The binder covers a surface of a Meiothermus DUF4402 domain-containing protein where a proline-rich loop lies beside a set of strands. The loop offers rings to pack against and backbone groups for hydrogen bonds, while its surroundings mix hydrophobic and charged side chains.

Target sequence: MGLMLAALALAQAGLTPATGGSFRLQVRGLDLGRLPAKPQIRVTGDAFKDSARVSLHFFADPNSNPPPYAPRILSVDLKGPLKQGQTYRIGDPLNSQVRGTLSYVDDRNPNNRKSWGGSGNVTITTLTPTSLTLQGNSIQMKSPKHGSFVLSFVFKVDRLRR

Starting minibinder, 88 residues: MSLEFLASRTRRYKDDDGRTIILTRTLYRRSPADAPDGKPFVDEIRFVDEDDPFDEHTFPYFLTRKQLERILSYYDKRLLEEFRKAVQ

A model of the two together, with the target as the first chain:
């Protein structure tokens, strides 16, 4: 059991560092605190076939006191095949017009996991075999218990091929 | 990448919204050739929403032994014991 799960999880996690990428974030309406400048950027799925998921993992300093339980994750998941120039609705997946989700999860404290879901639109500005750029403007991020904020972003990912 | 499995534990907890989250923490050692940053250990954390198993997140955290043991001493002492046995 452990060997099977370990092998599958490693392949899925993409333990070779994500290559090439950048991001910009604008956050309004809530103070999320300092985000590390160099998150690990992970891309899964096949944008030309079925989906793309882009996740930014903001690892806290492991030397902090107490040490972090887990990183913060900002992630967008789009169903498709995707096309350059297309705009996709994000929000509640039960809405038939929605083609993706966006989430921000803060699990630095194991007794106080916080999560926000996004509503708005994400545009694919670049899509080639080796690169993907996602842009969201004024995405409404909501949490039932932790307030809301407005997020604008650009995620650029390079070197998608193996 | 060549990875040596060391230990794993799965735990369940409820988040603020009442969803049951299945958390699996799996520990590996990278070969020296795959760890030029001096952080040979991998703390792979996987979250799965029990009610929607396709809603999951997995991320690896590359660490020194000291950093990994410190995290485990705060959050999962049973896994720390298993880790120590595996690397002795």

Nothing here is measured; all structures and outcomes come from computational prediction.

At the start, binder helix residues Arg70, Tyr74 and Tyr75 hold the target loop from Pro62 to Tyr69. Both chains have a His57 and a Phe59, so the two need careful separation. Every edit is to the binder, and each candidate builds on the running best, initially the starting design.

## Candidate 1

The variant with Asp16 to Ala, Phe59 to Asn, Leu63 to Met and Arg70 to Thr is predicted to be a compromised binder. The edits remove Asp16's hydrogen bond to target His146, a ring lying against target Phe59, Ala70, Pro71 and Ile73, and Arg70's long reach to the target loop. Leu63's fit against target Pro62 may also change. No reliable complex emerges to show which loss matters.

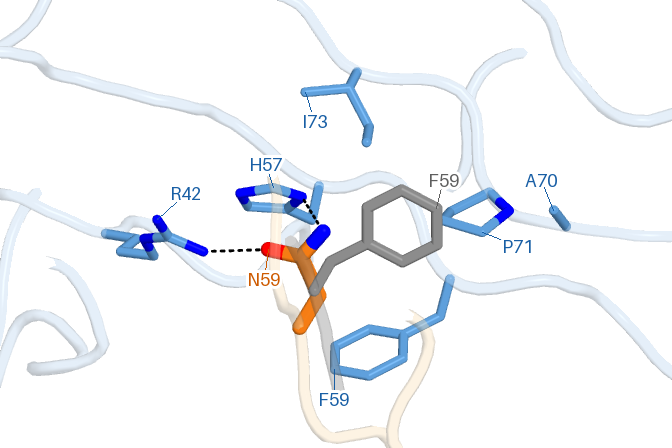
Binder Phe59 (gray) to Asn (orange), with target Phe59, Ala70, Pro71 and Ile73 in blue. Here and below, any dashes link polar atoms that lie close in one sampled model; some don't hold up in repeat predictions, and the text doesn't count them.

## Candidate 2

Predicted binding after His57 to Phe, Tyr61 to Val, Gln67 to Glu and Arg70 to Glu is worse than that of the running best. Phenylalanine cannot keep binder His57's hydrogen bond to target Arg53, nor valine Tyr61's to the backbone of target Ala60. The new pose is uncertain, but two glutamates plausibly suit the backbone carbonyls around target Pro62 poorly.

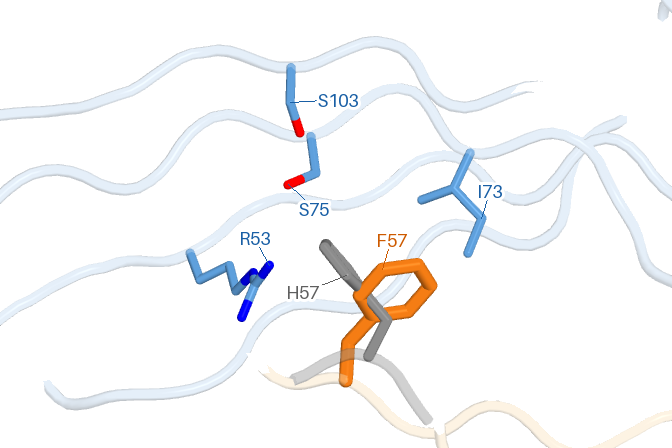
Binder His57 to Phe, overlaid on the earlier pose near target Arg53 and Ile73.

## Candidate 3

If Phe5 to Lys, Glu56 to Lys and Phe59 to Tyr are introduced, binding is expected to stay about the same. Position 5 makes no lasting contact either way. The new tyrosine keeps target Phe59 and Pro71 as partners, exchanging Ala70 and Ile73 for His57. Hydrogen bonds from binder positions 56 and 13 to target Arg53 and Asp107 disappear without evident net cost. The edits are not kept.

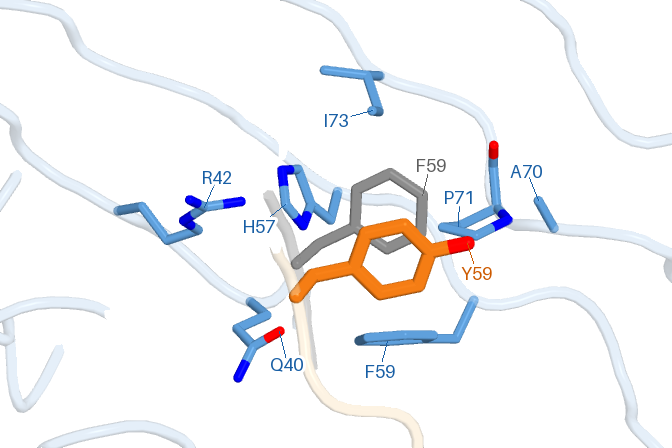
Binder Phe59 to Tyr beside target His57, Phe59 and Pro71.

## Candidate 4

The binder with Arg25 to Trp, Gln67 to Leu and Ile71 to Met is predicted to underperform the running best. Strand residue Arg25 originally hydrogen-bonds to the backbone of target Tyr69, while helix residues Gln67 and Ile71 rest on target Pro62 and Pro67. The variant cannot be placed reliably; a rigid tryptophan may miss the bond that flexible arginine reaches.

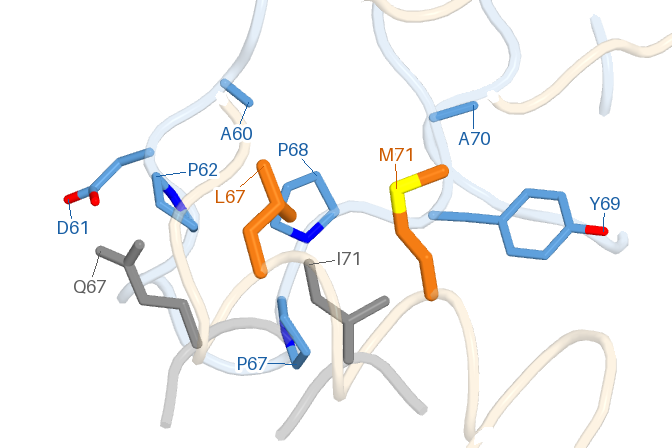
Gln67 to Leu and Ile71 to Met, overlaid on the earlier pose near target Pro62 and Pro67.

## Candidate 5

The variant with Tyr28 to Lys, His57 to Glu and Arg70 to Leu is modelled as a weaker binder. Tyr28 has no regular partner to lose, whereas binder His57 touches target Arg53 and Ile73. Leucine cannot reproduce Arg70's hydrogen bonds to target residues 62 to 65, a likely cost, although the new contacts are unresolved.

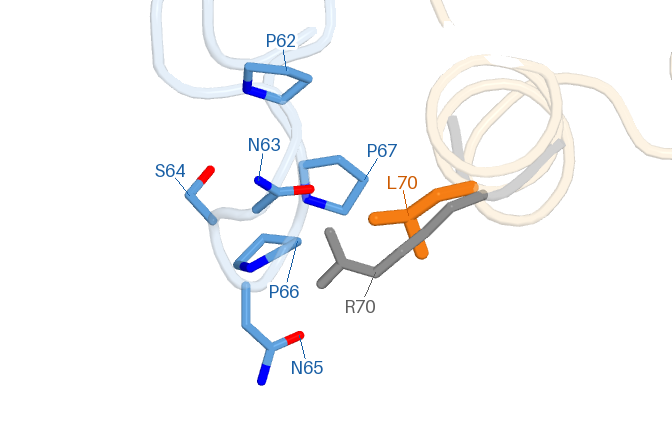
Arg70 to Leu, overlaid on the earlier pose along target Pro62 through Pro67.

## Candidate 6

Computed binding after Phe5 to Val, Pro60 to Arg and Tyr74 to Ile falls below that of the running best. Phe5 is outside the contact surface, but Pro60 rests on target Leu15, and Tyr74 bonds to target Asn65 while covering Pro66 and Pro67. Aromatic rings stack well on prolines, so losing this one may contribute. No dependable pose is available to check.

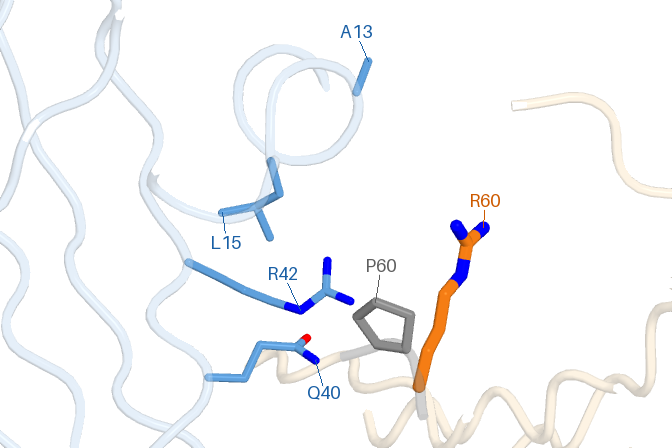
Pro60 to Arg near target Leu15, Gln40 and Arg42.

## Candidate 7

If Tyr13 to Trp, Leu23 to Val, Thr58 to Arg and Phe62 to Tyr are introduced, predicted binding improves. Where Thr58 only grazes target His57, Arg58 lies across target Ile73 and Val105 and forms a salt bridge with Asp107, despite nearby Arg113. Tyr62 turns an idle strand position into one that packs against and hydrogen-bonds to target Arg42. Trp13 leaves target Asp107 and Arg113 for Tyr69 and Pro110, while the shorter Val23 nearly loses Tyr69.

The binder also shifts, trading Asp15's salt bridge with target Arg113 for one between Asp17 and target Lys145. No single edit can be credited, and all four enter the new running best.

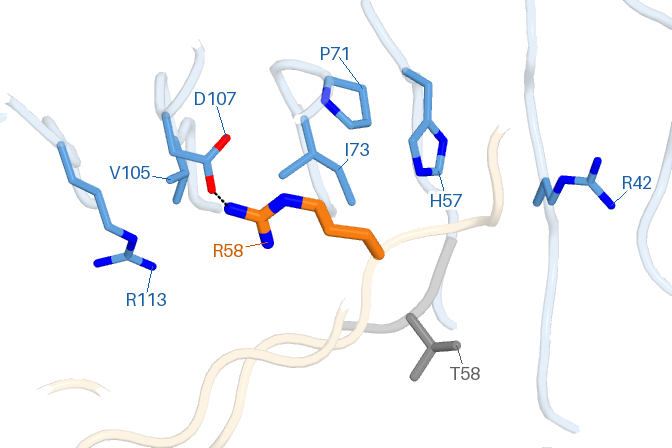
Thr58 to Arg among target Ile73, Val105, Asp107 and Arg113.

## Candidate 8

The binder with Arg58 to Tyr, Phe59 to Met and Tyr75 to Ile is predicted to fall far short of the running best. It gives up the salt bridge to target Asp107, a ring now lying on target Arg42, Thr44, Ser55 and His57, and Tyr75's hydrogen bond to the backbone of target Pro67. With the pose unresolved, any of these could be responsible.

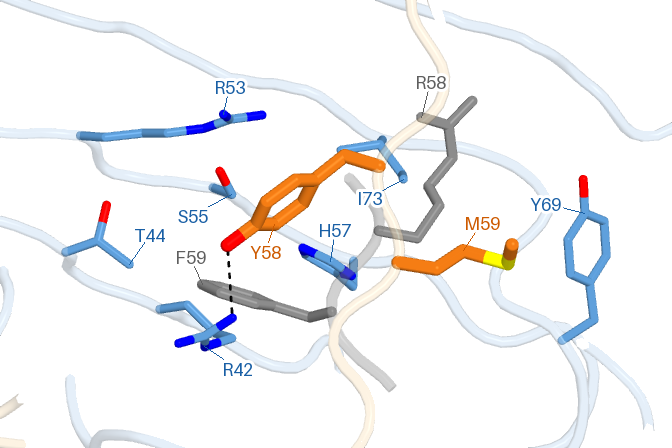
Binder Phe59 to Met and Arg58 to Tyr near target Arg42, Ser55, His57 and Ile73.

## Candidate 9

The variant with Arg58 to Ala, Tyr61 to Val and Arg70 to Asp is computed to be severely compromised. Alanine cannot pair with target Asp107, valine offers less surface than Tyr61 to target Phe59, Ala70 and Pro71, and aspartate cannot donate Arg70's hydrogen bonds. These explanations remain inferences, since no clear arrangement emerges.

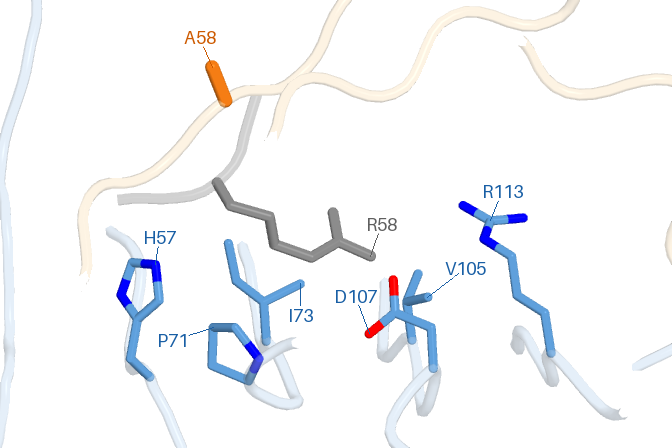
Arg58 to Ala, overlaid on the earlier pose near target Val105 and Asp107.

## Candidate 10

Predicted binding after Val23 to Ile, Asp55 to Ser and Arg70 to Gln is far worse than that of the running best. Val23 and Asp55 only brush target Tyr69 and Leu8, so suspicion falls on position 70. Shorter, neutral glutamine may fail to span the backbone of target Pro62, Asn63 and Ser64, but the edit is not isolated and the pose is uncertain.

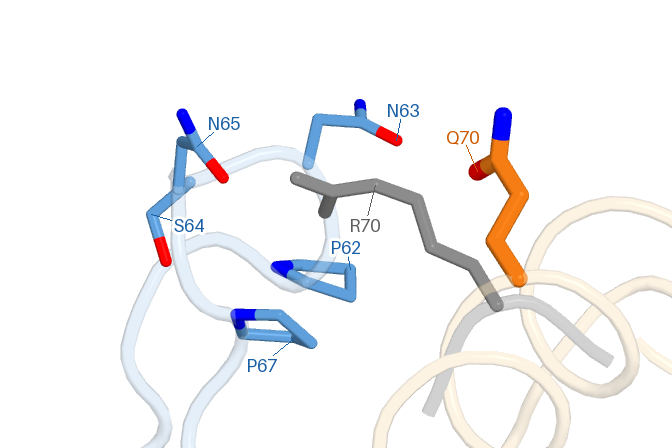
Arg70 to Gln, overlaid on the earlier pose near target Pro62, Asn63 and Ser64.

## Candidate 11

If Trp13 to Leu, Glu56 to Leu, Phe59 to Thr and Tyr75 to Lys are introduced, binding is expected to weaken greatly. Three aromatic rings go, including two that cover target Tyr69 and Pro110, as does Glu56's salt bridge with target Arg113. The replacements presumably cannot compensate, though their placement is unknown.

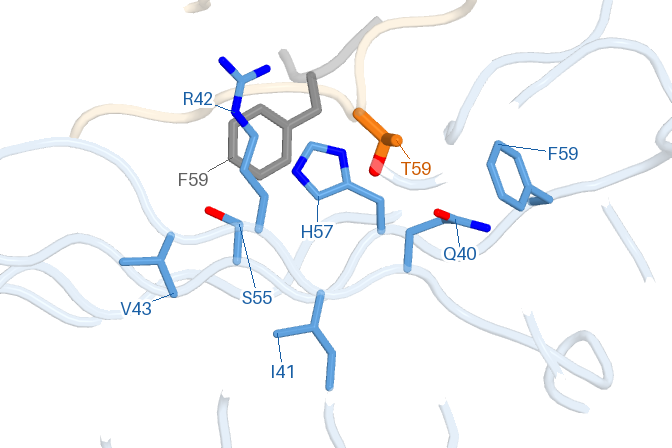
Binder Phe59 to Thr near target Arg42, Ser55 and His57.

## Candidate 12

The binder with Arg58 to Ser, Phe59 to Tyr and Tyr74 to Leu trails the running best by a wide predicted margin, with no trustworthy pose. Tyrosine at 59 is tolerated in candidate 3, albeit before the binder shifts. The likelier costs are therefore Arg58's salt bridge with target Asp107 and Tyr74's hold on target Asn65, Pro66 and Pro67.

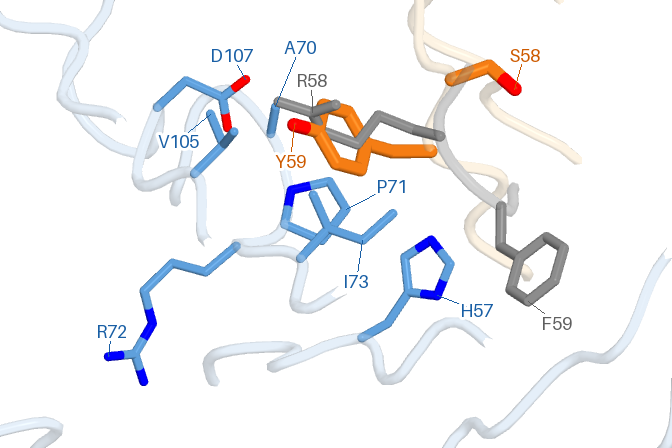
Binder Phe59 to Tyr and Arg58 to Ser, overlaid on the earlier pose near target His57, Ile73 and Asp107.

## Candidate 13

The variant with Trp13 to Tyr, Val23 to Leu, Glu56 to Lys and Arg58 to Thr is predicted to be a poorer binder. Leu23 regains target Tyr69, but Tyr13 only skims Tyr69 and Pro110. The pose shifts, and binder positions 56 and 58 lose their salt bridges to target Arg113 and Asp107. Since Lys56 is tolerated in candidate 3, the value of glutamate there probably depends on the pose.

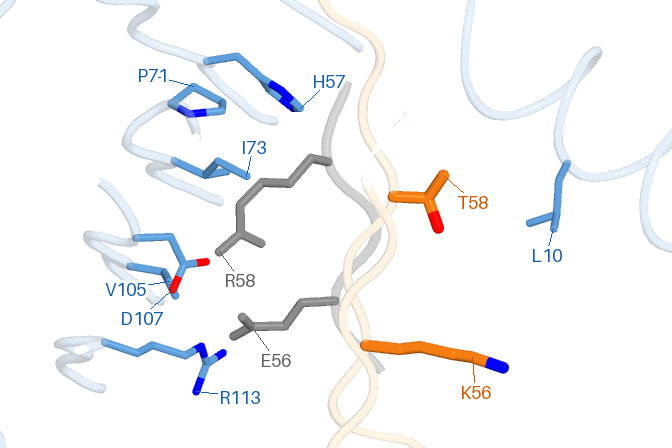
Arg58 to Thr and Glu56 to Lys near target Asp107 and Arg113.

## Candidate 14

Modelled binding after Arg25 to Val, Phe54 to Ile and Arg70 to Trp is much worse than that of the running best. Phe54 originally touches target Met4, and both arginines bond to the target loop's backbone. Losing them together may release both ends of that loop, although no reliable structure confirms this.

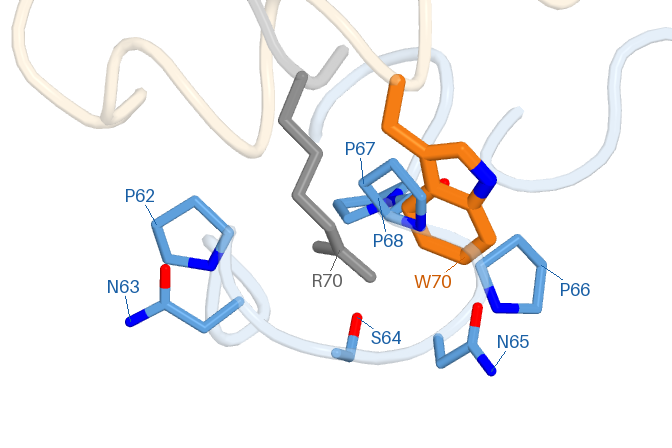
Arg70 to Trp, overlaid on the earlier pose along target Pro62 through Pro68.

## Candidate 15

If Phe41 to Tyr, Phe59 to Pro and Leu63 to Val are introduced, predicted binding improves greatly. Binder Phe59's contacts with target Arg42, Thr44, Ser55 and His57 give way to proline packing against Ser55 and Ile73. Position 41 remains without a steady partner, and Val63 just reaches target Phe59. The binder shifts, shedding packing against target Met4, Pro62 and Asn63.

These contacts do not explain so large a gain. Proline may stiffen the binder loop carrying Glu56 and Arg58, but its effect is not isolated. All three edits are kept.

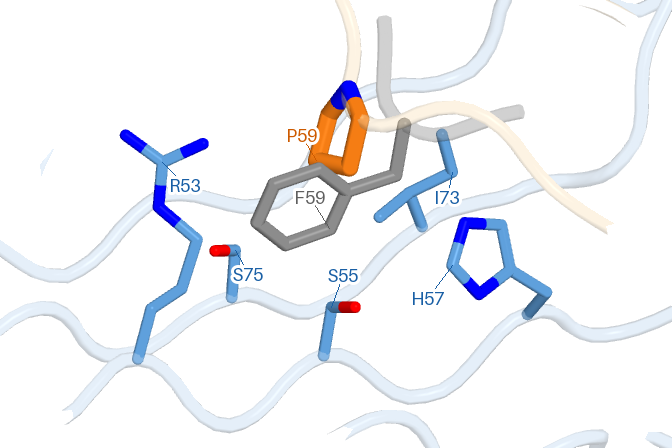
Binder Phe59 to Pro near target Ser55 and Ile73, with the old binder overlaid on the new pose.

## The resulting design

Candidate 15, which also carries the edits of candidate 7, is the best overall. It is predicted to bind far better than the starting design, with a confidently modelled interface.

Final sequence: MSLEFLASRTRRWKDDDGRTIIVTRTLYRRSPADAPDGKPYVDEIRFVDEDDPFDEHRPPYYVTRKQLERILSYYDKRLLEEFRKAVQ

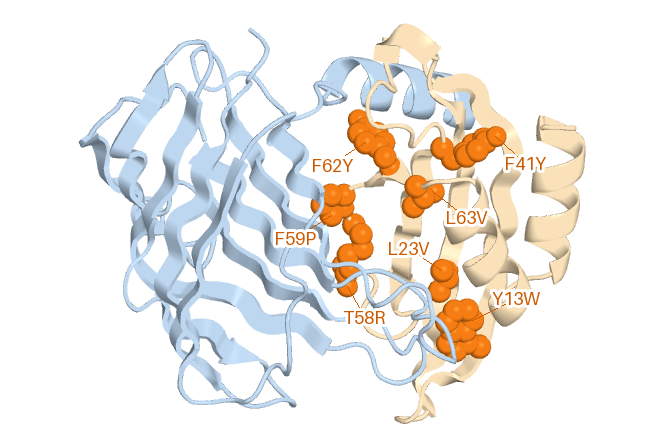
The final complex, with the target pale blue, the binder pale orange and side chains that differ from the start as orange spheres.

The predictions favor a binder that meets the target's proline-rich loop with hydrogen-bond donors and rings: arginines at 25 and 70 for its backbone, tyrosines at 74 and 75 for its prolines, and Trp13 and Phe47 against target Tyr69. Alongside, they favor Glu56 and Arg58 opposite target Arg113 and Asp107, a compact proline at 59, Tyr61 against target His57, Phe59 and Pro71, and Tyr62 against target Arg42.

Because edits always come in groups, these preferences are inferred. The changes to avoid are those that recur in weaker predictions: replacing binder Arg25, Arg58 or Arg70, and exchanging Tyr61, Tyr74 or Tyr75 for a nonaromatic side chain.